Substitutions in a nanobody against a DUF4926 domain-containing protein

The site on this bacterial DUF4926 domain-containing protein mixes hydrophobic side chains with acidic and basic ones across strands and loops. A binder has to cover the nonpolar surface while leaving the charges and backbone groups either paired or in water. All structures and binding outcomes here come from computation, not measurement.

Target sequence: MHALVALLGDVHARHFETGRSLRLRRGQIGTVVMTYDGTVVEVEFAGKDGRAYAILPVPASKLMILRDTPDYAVA

Starting nanobody: AVQLQASGGGFVQPGGSLRLSCAASGFTSIHGLIGWFRQAPGKEREFVSAILWYSGRAYYADSVKGRFTISRDNSKNTVYLQMNSLRAEDTATYYCAARLPLTGDDPQEYYWGQGTQVTVSS

The predicted pose of the binder on its target:
């Protein structure tokens, strides 16, 4: 399962098929598809139909990792 | 400098197959999206297929799904487009293009290679 992330601020994107400009707003959810060097993350943004419309590098500082499972405390 | 060398075009009968190759050079590493667009005379350039180099995740235009397969060979820095069940409407100049996120001023802009002609005679 690829990690889910949310944008912490607005990001300019281009539709990877058409090149049309897109505005991705804070809170937009994407999926991590690659991590380059720990500071830049390749993120895929897809619509409700699962069809990707933007794939772009995002600084890790502009991302929040989304978690749906708790960490258990270690004694 | 980044260079994208496309090859493999030619003439083919409807229903036939061709394999296009795109060799990438002139960079320290391949990061991001590399793939193929095509342009027929009098039409706008359209997306065909792309692959995320490191993960291998592939994307296809609806018009080619099930007929075309994109792949990569990490050892040769080469991307392939296997085109099967070719139709007259696949006739176009095919361009290899790459987005290399750690190069240039706009990491989402494609760097374009030379085109290779594919002609499907009917």
């Amino acid at each position: 399962m690829h990690a889910l992330v949310a944008l912490l601020g607005d990001v300019h994107a281009r539709h990877f098929e058409t090149g049309r400009s897109l505005r991705l707003r804070r809170g937009q959810i994407g999926t991590v598809v690659m991590t380059y060097d720990g500071t830049v993350v390749e993120v895929e943004f897809a619509g409700k139909d699962g069809r990707a419309y933007a794939i772009l590098p995002v600084p890790a500082s502009k991302l929040m990792i989304l978690r749906d499972t708790p960490d258990y405390a270690v004694a | 400098a980044v260079q994208l060398q496309a090859s493999g075009g030619g003439f083919v009968q409807p229903g036939g197959s061709l394999r296009l190759s795109c060799a990438a050079s002139g960079f320290t590493s391949i990061h991001g999206l590399i793939g193929w667009f095509r342009q027929a005379p009098g039409k706008e350039r359209e997306f065909v297929s792309a692959i995320l180099w490191y993960s291998g995740r592939a994307y296809y235009a609806d018009s080619v799904k099930g007929r075309f397969t994109i792949s990569r060979d990490n050892s040769k820095n080469t991307v392939y487009l296997q085109m099967n069940s070719l139709r007259a409407e696949d006739t176009a100049t095919y361009y290899c293009a790459a987005r290399l996120p750690l190069t240039g001023d706009d990491p989402q802009e494609y760097y374009w290679g030379q085109g290779t002609q594919v002609t499907v005679s009917s």

Numbering is sequential along each chain and follows no antibody scheme. Each step modifies the parent, the best design so far.

The first step puts isoleucine in place of Gln108 in CDR3. Due to this substitution, the predicted interaction is undermined. Glutamine hydrogen-bonds to the backbone of target His12 and Arg14 and rests against Ala13, Arg14 and Leu56. Isoleucine's side chain cannot form such bonds, which may be why the variant has no reliable placement.

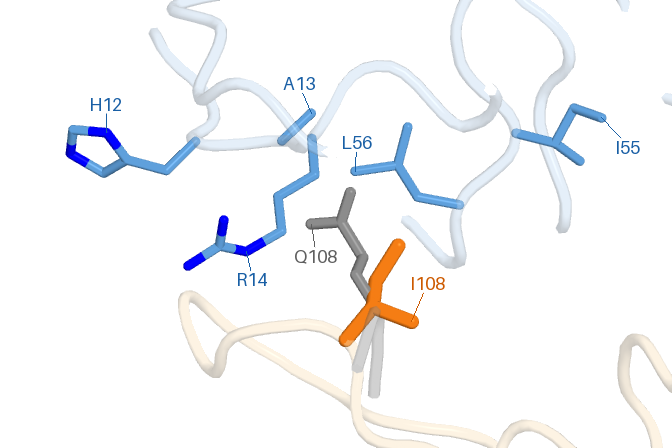
Isoleucine (orange) in place of Gln108 (gray), with target His12, Ala13, Arg14, Ile55 and Leu56 (blue). Only one of the repeated predictions is pictured each time, with dashes for its possible hydrogen bonds; the text counts only contacts that most of the models share.

With tyrosine in place of Arg99 in CDR3, the variant is predicted to bind more weakly than the parent. Arginine lies against target Phe16 and hydrogen-bonds to the backbone of Ile55. A rigid ring may fit this space poorly, though the variant's binding geometry is too uncertain to tell.

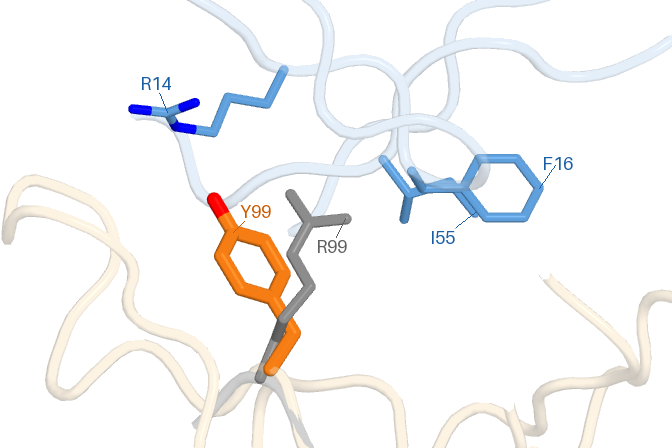
Tyrosine in place of Arg99, overlaid on the parent's pose, with target Arg14, Phe16 and Ile55.

Carrying glycine in place of Tyr59 in CDR2 and leucine in place of Pro107 in CDR3, the modelled complex appears far less stable than the parent's. Tyr59 covers target Phe16, Glu44, Ala52 and Ile55, while Pro107 meets target Pro57. No convincing arrangement emerges for the variant. Losing the ring is plausibly costly, but neither substitution is tested alone.

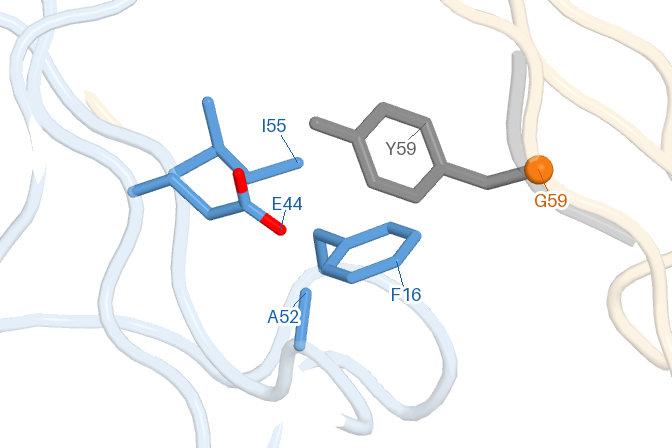
Glycine in place of Tyr59, overlaid on the parent's pose, with target Phe16, Glu44, Ala52 and Ile55.

Due to glycine in place of Ser55 in CDR2, the predicted interaction is reinforced. Serine only grazes target Val33, and glycine only grazes Met34. Elsewhere, binder Glu109 gains a salt bridge to target Arg14, and binder Pro101 leaves target Tyr36. The local contacts explain little; glycine may let the loop settle differently. This variant becomes the parent.

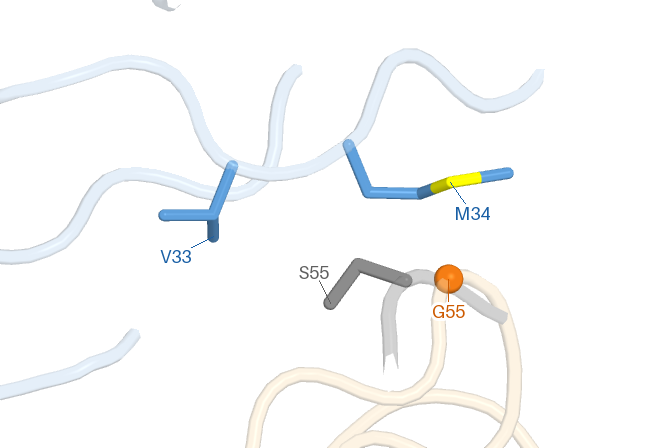
Glycine in place of Ser55, with target Val33 and Met34.

Set against this parent, a variant with methionine in place of Tyr110 in CDR3 is expected to bind more weakly. Tyrosine hydrogen-bonds to the backbone of target Phe16, whereas methionine finds no lasting partner. Binder Arg99 gains a salt bridge to target Glu42, but binder Glu109 loses its own to Arg14. A flexible chain may hold this position less well than a ring.

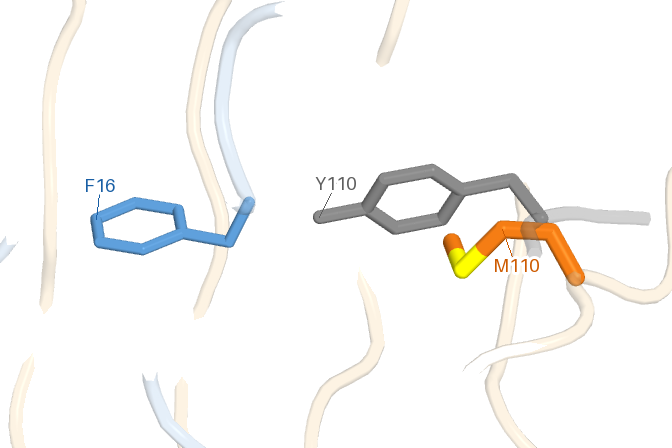
Methionine in place of Tyr110, with target Phe16.

With methionine in place of Leu33 in CDR1 and serine in place of Asp106 in CDR3, the computed complex looks much less stable than the parent's. Methionine keeps leucine's contact with target Ile55 but loses Phe16, and serine gives up aspartate's salt bridge to target Arg14. Binder Glu109 also loses Arg14, and binder Gln108 slips off target Ala13 and Leu56. Either substitution could be responsible.

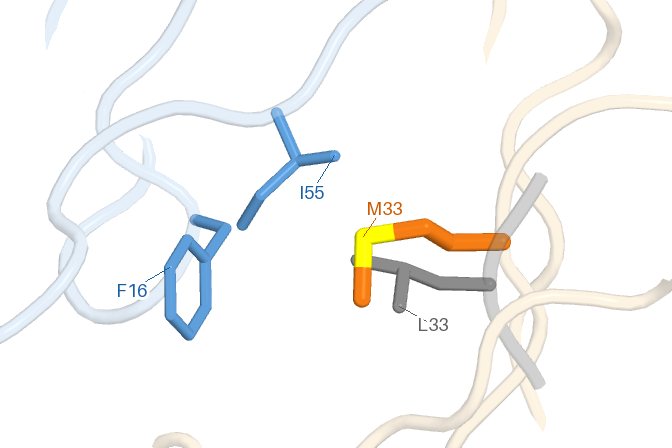
Methionine in place of Leu33, with target Phe16 and Ile55.

Due to valine in place of Leu52 and glutamate in place of Arg57, both in CDR2, the predicted interaction is severely undermined. In the parent, Leu52 touches target Val33 and Glu42, while Arg57 touches Val33 and forms a salt bridge with target Glu44. The variant cannot be placed with confidence. Charge repulsion and the shorter reach of valine may both contribute.

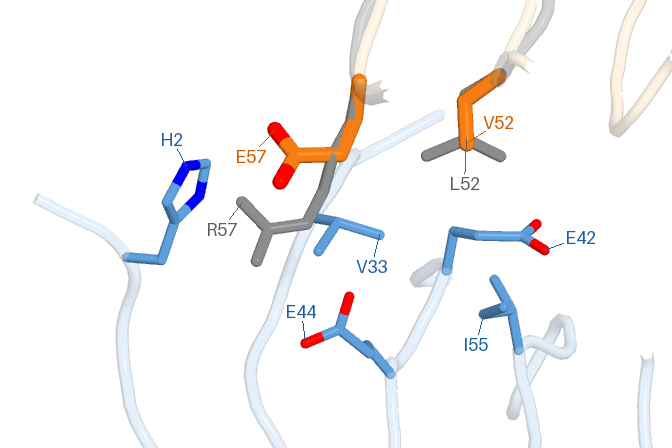
Valine and glutamate in place of Leu52 and Arg57, overlaid on the parent's pose, with target Val33, Glu42, Glu44 and Ile55.

The variant with isoleucine in place of Tyr54 in CDR2 is predicted to bind less tightly than the parent. Isoleucine keeps the contact with target Met34 and adds Tyr36, but the backbone of binder Gly32 loses its hydrogen bond to Tyr36. The added packing apparently does not make up for the missing tyrosine.

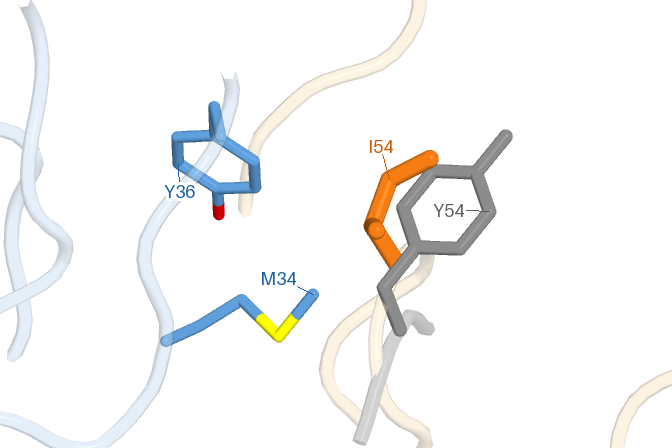
Isoleucine in place of Tyr54, with target Met34 and Tyr36.

Carrying methionine in place of His31 in CDR1 and leucine in place of Arg99 in CDR3, the modelled complex appears more stable than the parent's. Methionine retains histidine's contact with target Tyr36 and also reaches Pro57. Leucine gives up the hydrogen bond to target Ile55 but lies against Arg14 as well as Phe16.

Around them, binder Leu52 shifts from target Val33 to Ile55, binder Tyr54 reaches Tyr36, and binder Arg57 settles against Glu44. The binder's Gly32 hydrogen bond and Asp106 salt bridge are lost. Better nonpolar coverage may outweigh those losses, though the credit belongs to the pair. Both substitutions are carried forward.

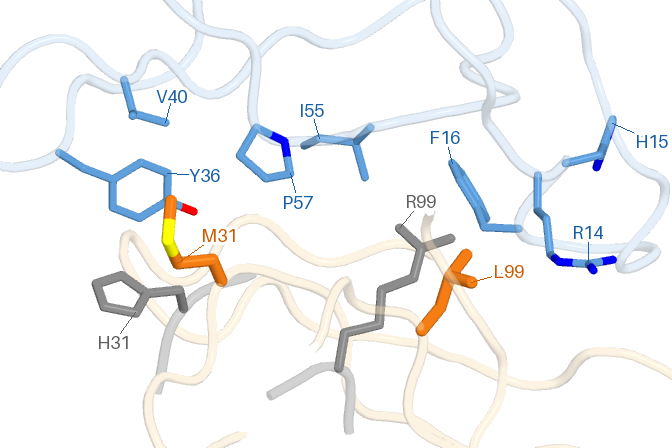
Methionine and leucine in place of His31 and Arg99, with target Arg14, Phe16, Tyr36, Ile55 and Pro57.

Due to tryptophan in place of Leu33 in CDR1, the computed interaction is greatly weakened. Leucine fits against target Phe16 and Ile55, and the variant finds no dependable binding mode. The indole is probably too large for this space.

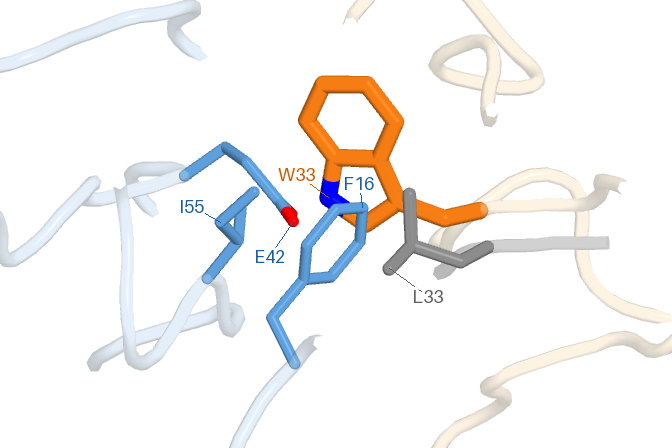
Tryptophan in place of Leu33, with target Phe16, Glu42 and Ile55.

With alanine in place of Gln108 in CDR3, predicted binding is far weaker than the parent's. Glutamine's side chain now hydrogen-bonds to the backbone of target Arg14 and Ile55, and its own backbone bonds to Arg14. A methyl group cannot span those two segments, and the variant's placement is uncertain.

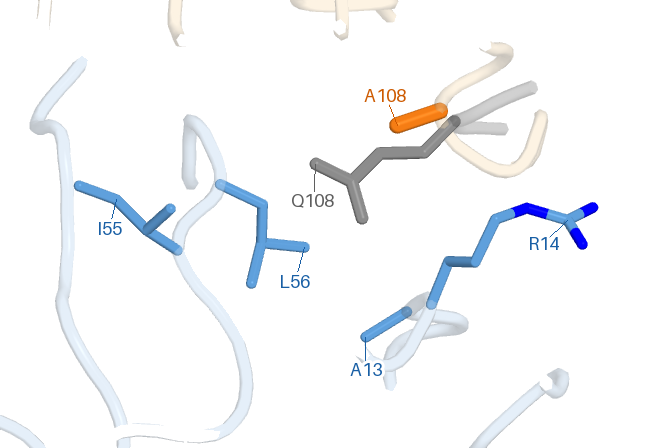
Alanine in place of Gln108, with target Ala13, Arg14, Ile55 and Leu56.

Carrying valine in place of Gln108, the modelled complex appears far less stable than the parent's. The bond from the binder's backbone to target Arg14 survives, but both side-chain bonds disappear. Together with isoleucine and alanine, this suggests that the position depends on the amide.

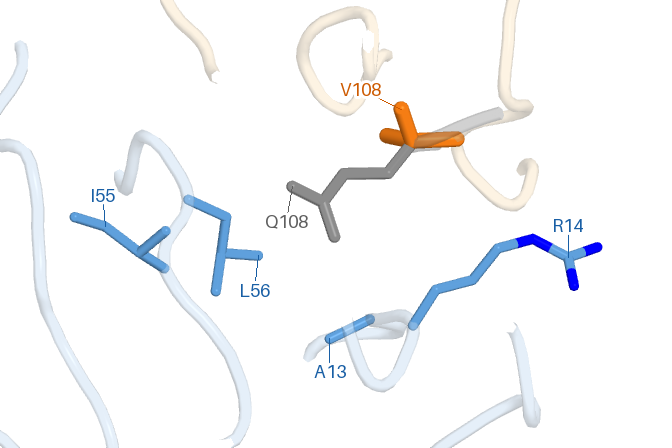
Valine in place of Gln108, with target Ala13, Arg14, Ile55 and Leu56.

Due to leucine in place of Tyr54 in CDR2 and tyrosine in place of Leu99 in CDR3, the predicted interaction is sharply undermined. Both positions keep their packing partners, and Tyr99 adds a hydrogen bond to the backbone of target Arg14. However, binder Gln108 loses its bond to that backbone, and binder Leu52 and Arg57 lose packing against target Ile55 and Glu44, respectively. Tyrosine may compete with glutamine, but its effect is not isolated here.

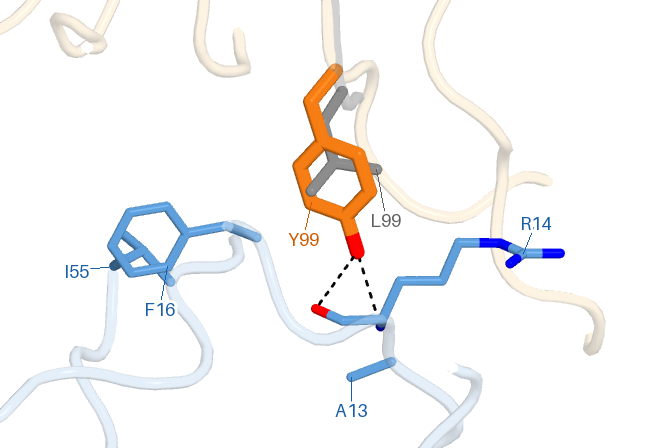
Tyrosine in place of Leu99, with target Ala13, Arg14, Phe16 and Ile55.

Compared with the parent, the variant with isoleucine in place of Met31 in CDR1 is expected to bind more weakly. Both residues touch target Tyr36 and Pro57, so the contacts do not explain the difference. An unbranched chain may simply fit more comfortably.

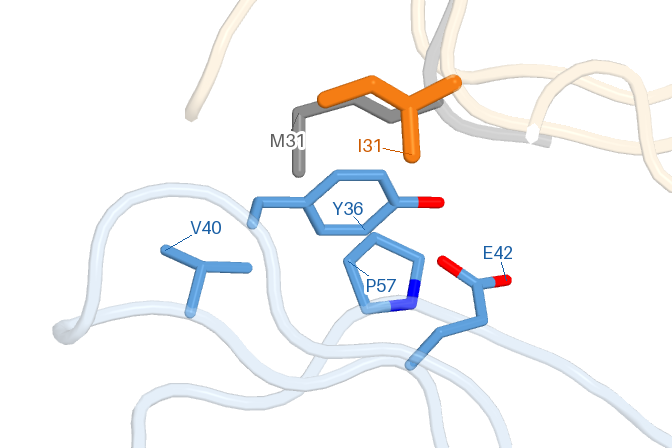
Isoleucine in place of Met31, with target Tyr36, Val40, Glu42 and Pro57.

With glycine in place of Leu99 in CDR3, the computed complex looks far less stable than the parent's. The side chain that covers target Arg14 and Phe16 is gone, and no clear docking remains. Glycine probably leaves a gap and loosens the loop.

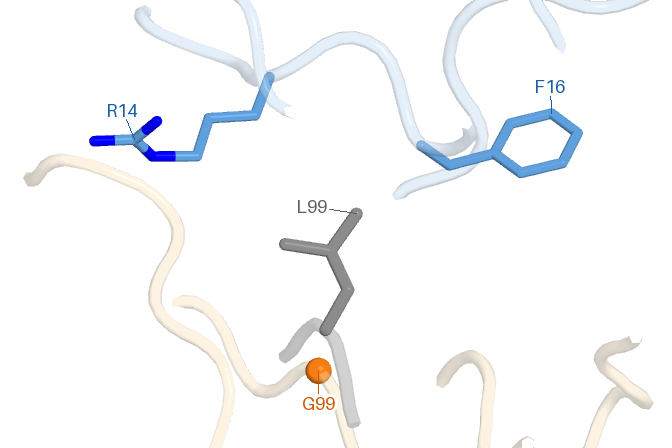
Glycine in place of Leu99, with target Arg14 and Phe16.

Due to phenylalanine in place of Tyr110 in CDR3, the predicted interaction is reinforced. The ring still meets target Arg14 and Gly19, and trades the hydrogen bond to Phe16's backbone for packing against that residue. Given the methionine result, the ring seems to matter more than the hydroxyl. The substitution is kept.

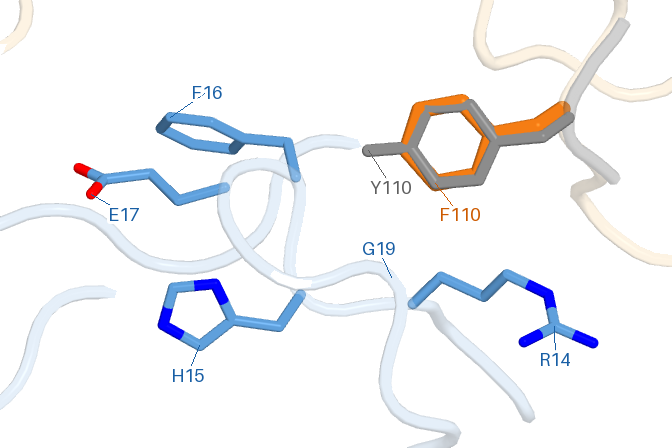
Phenylalanine in place of Tyr110, with target Arg14, Phe16 and Gly19.

The best design carries Met31, Gly55, Leu99 and Phe110. It is predicted to bind far better than the start, and its interface is modelled with confidence.

Final sequence: AVQLQASGGGFVQPGGSLRLSCAASGFTSIMGLIGWFRQAPGKEREFVSAILWYGGRAYYADSVKGRFTISRDNSKNTVYLQMNSLRAEDTATYYCAALLPLTGDDPQEFYWGQGTQVTVSS

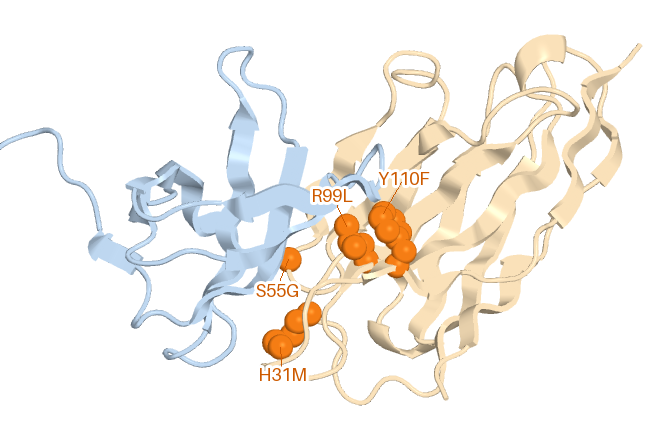
The whole final complex, with the target pale blue, the binder pale orange and side chains that differ from the start as orange spheres.

The predictions favor a binder that surrounds target Phe16 and Ile55 with well-fitted hydrophobic groups: leucines at 33, 52 and 99, and the rings of framework Phe47, Tyr59 and Phe110. Binder Met31, Tyr54 and Pro101 extend this cover over target Met34, Tyr36 and Pro57, and glycine is preferred to serine at binder position 55. The best-supported polar requirement is binder Gln108, whose amide bonds to the target backbone. Binder Arg57, Asp62 and Glu109 pair with target Glu44, Arg51 and Arg14, respectively, though none is tested alone.

On the binder, the predictions disfavor aliphatic residues at 108, tryptophan at 33, tyrosine or glycine at 99, isoleucine at 31 or 54, and methionine at 110. Paired substitutions also caution, less directly, against removing the ring at 59 or placing an acid at 57 beside the target's glutamates.